# Fitting a minibinder to a germin-like protein

Starting binder: SLRERLEAELQEYKDGLADINEMLAQAEQTIAEYEAKIKAAEEAGASEGEIEWLRRVKDAAQKIKDPLLRLRVQTEAVIAELEEQIANQ

Target, a plant germin-like protein: MALLQYPPGTVNPPHTHPRGTELLFIIEGTLEVGLVDTTNKLFTNVLYKGDIFAFPKGLVHFQINNDKYQTVTALAAFSSSNAGLVRLPNTLFNSSAPISDEVLEISFGVSGDVVKALRAQFA

Backbone model:
Amino acid sequence: MALLQYPPGTVNPPHTHPRGTELLFIIEGTLEVGLVDTTNKLFTNVLYKGDIFAFPKGLVHFQINNDKYQTVTALAAFSSSNAGLVRLPNTLFNSSAPISDEVLEISFGVSGDVVKALRAQFA
Amino acid sequence: SLRERLEAELQEYKDGLADINEMLAQAEQTIAEYEAKIKAAEEAGASEGEIEWLRRVKDAAQKIKDPLLRLRVQTEAVIAELEEQIANQ
């Protein structure tokens, strides 16, 4: 299993584990989590010490530590020794060969200036 | 067909059982790892706070294991029932 730390005020941005379900147990602190299902419905929860939450295989999810001072420590188990990781912001705006401006502009309904600004966050 | 639906359902539960067993194996590995870390820390004269932290991580791994063990029993029972239904087709 993985020992995870979430420093104060940080977010683990939207991501997936394509090949494994994740169980998360809170050892210390308070962590907000979110999960988006295949009907695009968002589920959020606030997890306290001793709480457990499941992130089903392949679903988009995130964590945020809203506390100003305390680090959250958690323990994660995965249903695969090779669960994988797709970080959506990085995949969309910082892939090794870029997704074209045209695809991103059409997909998000935004101008090329917006796409350029999003890519710049990863420069 | 009913048989095809039962076989597909059986395969879903078998896949779920494999997932449960993998997570249990990870929990067992972490428990063993932290047992060894606690022993080494005690032998090295580590602080009470360091040893207590290692014990909290070990305890967390045990607490993840408990619901997985219950779910395994339930999953195995459903598999056995589905296998009986398929055999009676």

The binder lays two helices across the target. Helix 1 meets target Met1 and the stretch from Ala77 to Ser80, while helix 2 covers hydrophobic strand residues, including target Leu23, Phe25 and Ile27. All structures and outcomes here are computed, not measured. Edits refer to the binder, and each mutant is built on and compared with the running best.

## Mutant 1

What does p.Ile64Val do?

Prediction: The effect is positive, and the edit is kept. In helix 2, the shorter valine still touches target Met1 and Phe25 but gives up Leu75, which binder Val57 now reaches. Less bulk may let the helix settle more comfortably.

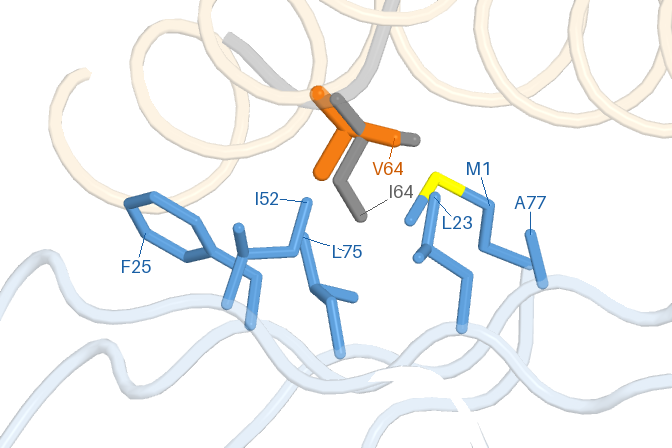
The p.Ile64Val edit near Met1, Phe25 and Leu75, with the old side chain gray, the new one orange and target residues blue. Each close-up shows one of several predicted models, with close polar atoms joined by dashes; some don't hold up in repeat predictions, and the text doesn't count them.

## Mutant 2

How does p.Trp53Lys fare?

Prediction: It has a negative effect. Tryptophan in helix 2 rests against target Ile27 and Thr73, whereas lysine finds no lasting partner. Losing that broad nonpolar surface probably carries a cost.

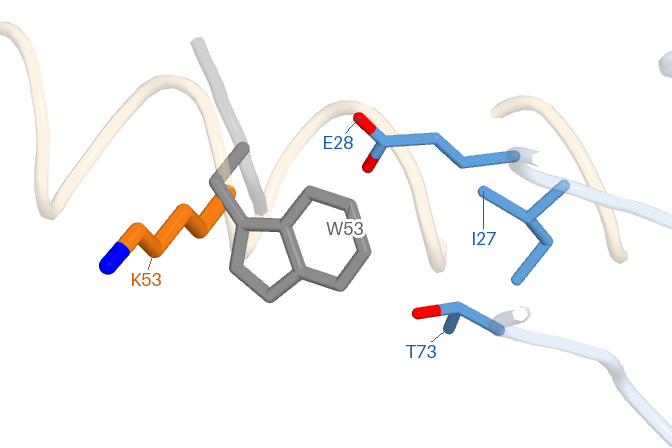
The p.Trp53Lys edit beside target Ile27, Glu28 and Thr73.

## Mutant 3

What follows from p.Gln26Glu?

Prediction: The effect is strongly negative, with no reliable binding pose. Binder Gln26 lies against target Phe78 and hydrogen-bonds to its backbone. Glutamate has a similar shape but is charged and cannot donate a hydrogen bond, which may explain the loss.

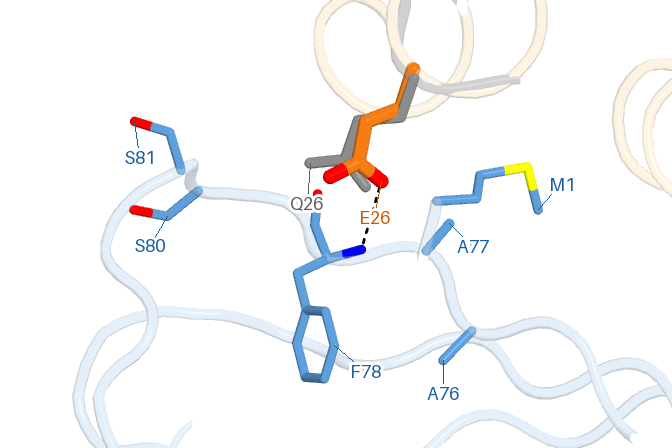
The p.Gln26Glu edit near target Ala77, Phe78 and Ser80.

## Mutant 4

What happens with p.Arg56Met?

Prediction: A large negative effect results, and the pose becomes uncertain. Binder Arg56 forms a salt bridge with target Glu28 and a hydrogen bond to the Ile27 backbone, despite the like charge of nearby Lys49. Methionine's side chain offers neither interaction, which seems to matter in this setting.

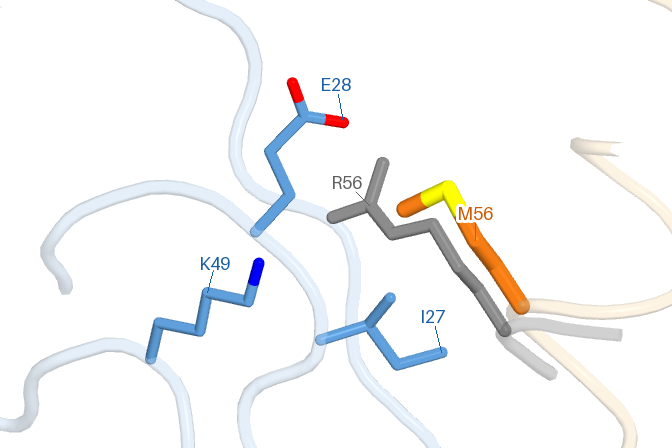
The p.Arg56Met edit with target Ile27, Glu28 and Lys49.

## Mutant 5

What is the effect of p.Met23Ser?

Prediction: It is strongly negative. Binder Met23 nestles among target Leu23, Ala77, Phe78 and Ser79. Small, polar serine probably leaves that space unfilled, and no dependable pose emerges.

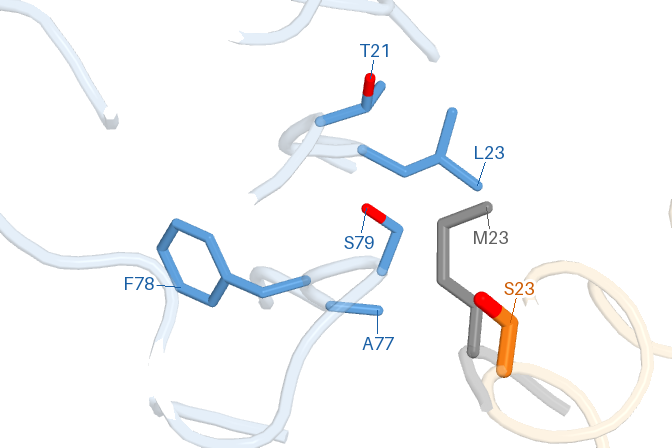
The p.Met23Ser mutant laid onto the earlier pose, near target Leu23, Ala77 and Phe78.

## Mutant 6

How does p.Asp19Asn + p.Met23Glu + p.Pro67Val compare?

Prediction: The effect is negative and large, leaving the binder's placement unresolved. Binder Asp19 had touched target Ser79, and binder Pro67 had grazed target Ile52. Putting a charge into methionine's largely nonpolar niche is a plausible cause, though not isolated here.

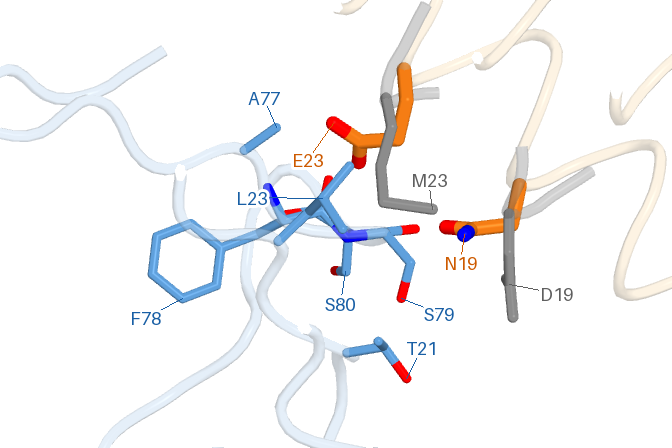
The p.Met23Glu and p.Asp19Asn edits laid onto the earlier pose, near target Leu23, Phe78 and Ser79.

## Mutant 7

What comes of p.Asp19Asn + p.Ala60Ile + p.Val64Phe?

Prediction: This set has a strongly negative effect and no trustworthy pose. Binder Ala60 and Val64 both sit against target Phe25, so enlarging them together may crowd the sheet.

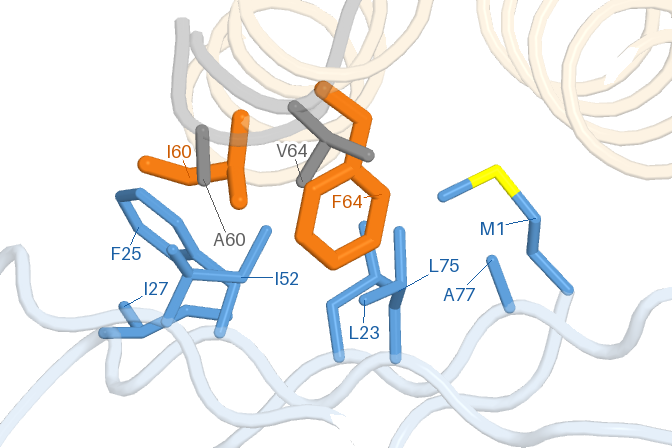
The p.Val64Phe and p.Ala60Ile edits over target Met1, Phe25 and Ile27.

## Mutant 8

What does p.Trp53Lys + p.Pro67Tyr + p.Gln85Glu do?

Prediction: The effect is positive, and all three edits carry forward. Binder Tyr67 leans on target Leu23 and Ile52, where proline only brushed Ile52, and removing proline may also steady helix 2. Binder Lys53 again loses tryptophan's contacts, and position 85 stays off the interface. Tyrosine is the likeliest contributor, but is not tested alone.

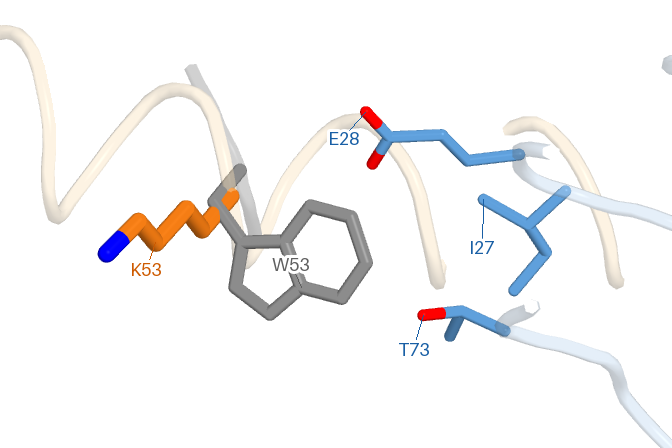
The p.Trp53Lys edit near target Ile27, Glu28 and Thr73.

## Mutant 9

How does p.Asp19Tyr + p.Glu22Asp + p.Gln26Lys fare?

Prediction: The effect is sharply negative, with no convincing pose. These helix 1 positions had met target Phe78 and Ser79. Replacing the neutral amide of binder Gln26 with a charge may again hurt, though the other edits could contribute.

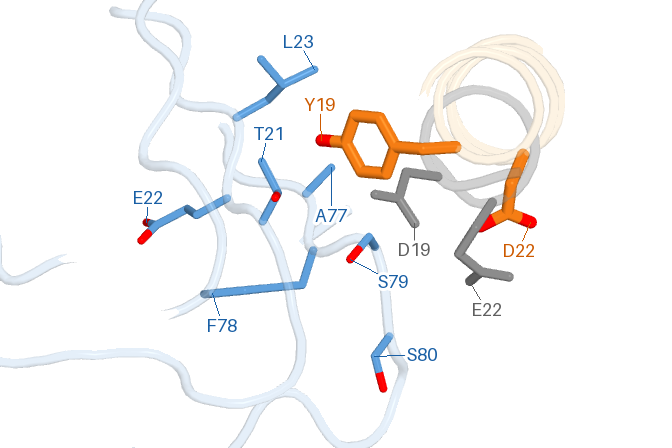
The p.Asp19Tyr and p.Glu22Asp edits near target Phe78, Ser79 and Ser80.

## Mutant 10

What follows from p.Asp66Asn + p.Val73Ala + p.Val78Gly?

Prediction: A positive effect makes this the running best. None of these helix 2 positions touches the target steadily, before or after, so contacts do not explain the gain.

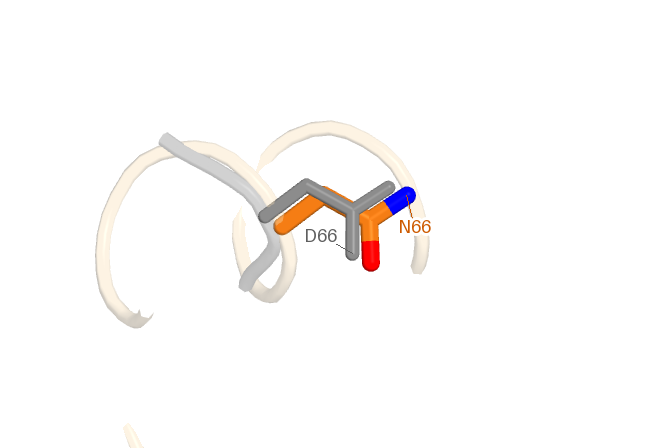
The p.Asp66Asn edit, with no target residue close enough to draw.

## Mutant 11

What happens with p.Asp19Phe + p.Ala27Leu + p.Val64Met?

Prediction: The effect is strongly negative. Binder Phe19 adds target Thr21, binder Leu27 stays on target Met1, and binder Met64 trades Met1 for target Leu23 and Leu75. Meanwhile, binder Thr30 loses its hydrogen bond to the Met1 backbone, and binder Gln26 no longer rests on target Phe78. Extra bulk may displace helix 1.

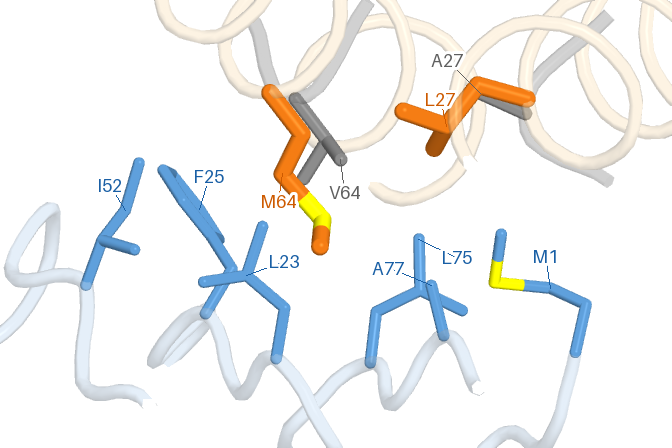
The p.Val64Met and p.Ala27Leu edits near target Met1, Phe25 and Leu75.

## Mutant 12

How does p.Glu22Asp + p.Arg56Lys + p.Ala60Asp compare?

Prediction: It has a large negative effect. Binder Lys56 preserves the salt bridge to target Glu28, but binder Asp22 loses target Ser80, and binder Val57 leaves target Leu3 and Leu75. Binder Asp60 places a charge against target Phe25 and Ile27, probably a poor trade for its surrounding water.

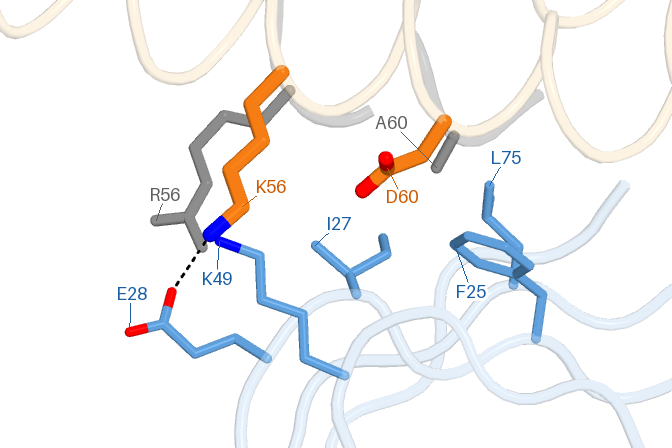
The p.Ala60Asp and p.Arg56Lys edits near target Phe25, Ile27 and Glu28.

## Mutant 13

What is the effect of p.Ala27Phe + p.Ala60Asp + p.Lys63Tyr?

Prediction: It is strongly negative, and the pose is uncertain. Aspartate again replaces an alanine facing nonpolar residues, while aromatic rings replace binder Ala27, beside target Met1, and binder Lys63, beside target Phe25. Buried charge or crowding could be responsible.

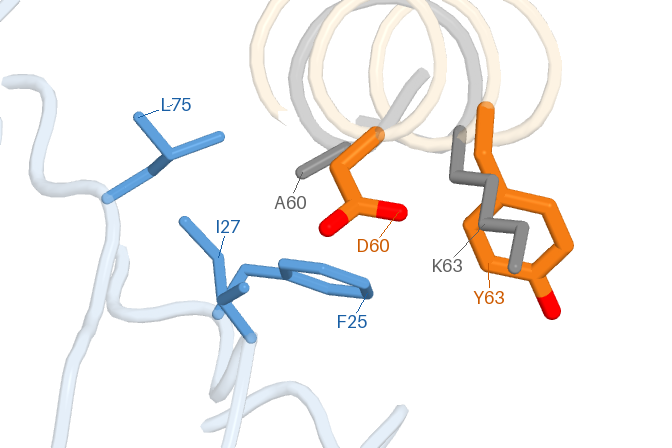
The p.Ala60Asp and p.Lys63Tyr edits near target Phe25, Ile27 and Leu75.

## Mutant 14

What comes of p.Thr30Val + p.Tyr34Gln + p.Ala61Ile?

Prediction: The effect is heavily negative. Binder Val30 still touches target Met1 but lacks the hydroxyl to bond with its backbone, a role binder Gln26 takes up while slipping off the Phe78 contact surface. Binder Gln34 loses tyrosine's faint touch on target Leu3. Binder Ile61 meets target Met1 and Leu75 more fully than alanine, possibly wedging the interface out of place.

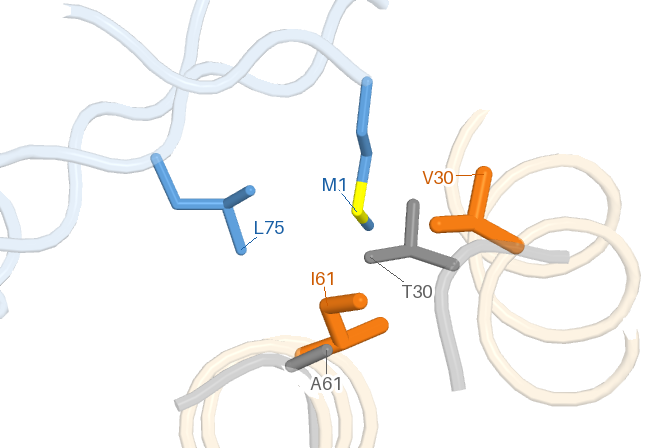
The p.Ala61Ile and p.Thr30Val edits beside target Met1 and Leu75.

## Mutant 15

What does p.Glu22Met + p.Arg56Met + p.Ala60Gly do?

Prediction: The effect is about neutral, and the running best stands. Binder Met22 keeps target Ser79 but loses Ser80, and binder Gly60 only skims target Phe25 and Leu75. Binder Met56 replaces the salt bridge with close contact to target Ile27 and Glu28. Compared with mutant 4, this suggests that the need for arginine depends on the surrounding residues.

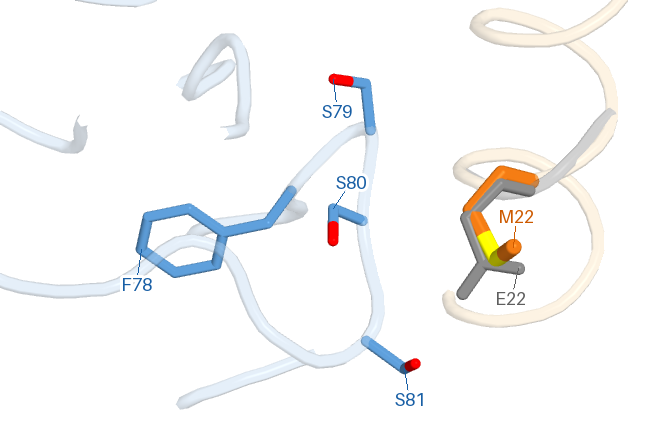
The p.Glu22Met edit near target Phe78, Ser79 and Ser80.

## Mutant 16

How does p.Ala27Gln + p.Arg56Glu + p.Tyr67Phe fare?

Prediction: A strongly negative effect leaves no reliable pose. Binder Glu56 may repel target Glu28, and binder Gln27 may crowd target Met1. Phenylalanine retains the ring that met target Leu23 and Ile52, so it seems the mildest edit.

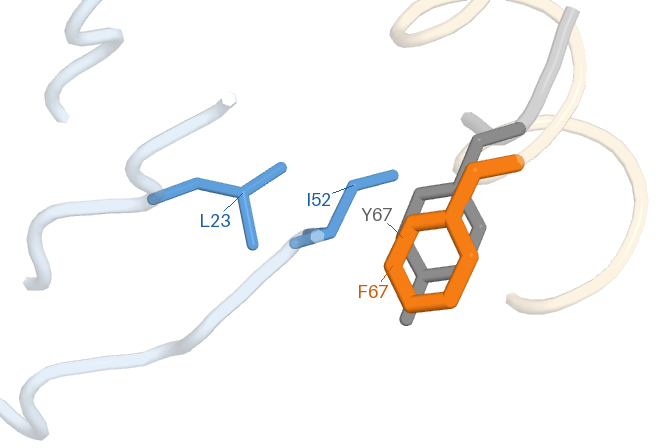
The p.Tyr67Phe edit beside target Leu23 and Ile52.

## Mutant 17

What follows from p.Glu22Thr + p.Gln26Tyr + p.Leu68Met?

Prediction: The effect is negative and large. Binder Tyr26 abandons target Met1 and Phe78 for Ser80 and Ser81, bonding to the Ser81 backbone. Binder Thr22 loses target Ser80, while binder Met68 stays on target Leu23. The new hydrogen bond apparently cannot make up for the lost fit.

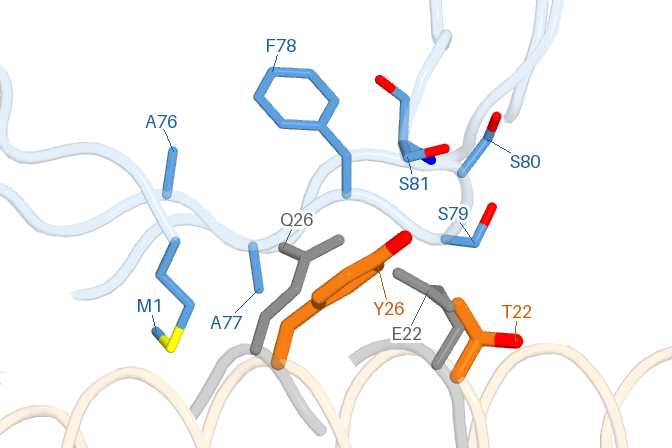
The p.Gln26Tyr and p.Glu22Thr edits near target Phe78, Ser80 and Ser81.

## What this target wants

The overall best is mutant 10, carrying p.Trp53Lys + p.Ile64Val + p.Asp66Asn + p.Pro67Tyr + p.Val73Ala + p.Val78Gly + p.Gln85Glu. Its interface is confidently modelled, and the predicted effect relative to the start is strongly positive.

Final sequence: SLRERLEAELQEYKDGLADINEMLAQAEQTIAEYEAKIKAAEEAGASEGEIEKLRRVKDAAQKVKNYLLRLRAQTEAGIAELEEEIANQ

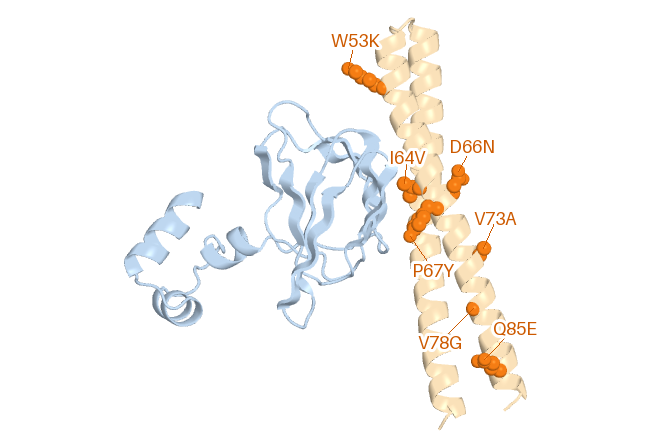
The final complex, with the target pale blue, the binder pale orange and side chains that differ from the start as orange spheres.

On binder helix 1, the predictions favor Met23 filling the niche by target Ala77 and Phe78, with neutral, polar Gln26 and Thr30 bonding to the backbones of target Phe78 and Met1, respectively.

On helix 2, they favor compact, nonpolar Val57, Ala60 and Val64 over the target's hydrophobic sheet, with aromatic Tyr67 and aliphatic Leu68 near target Leu23. Binder Arg56 suits target Glu28, although methionine is tolerated in one combination.

They disfavor shrinking binder position 23 and adding charge at 26. Evidence from combined edits also argues against acids at binder positions 23, 56 and 60, and against extra bulk at 27, 60, 61 and 64.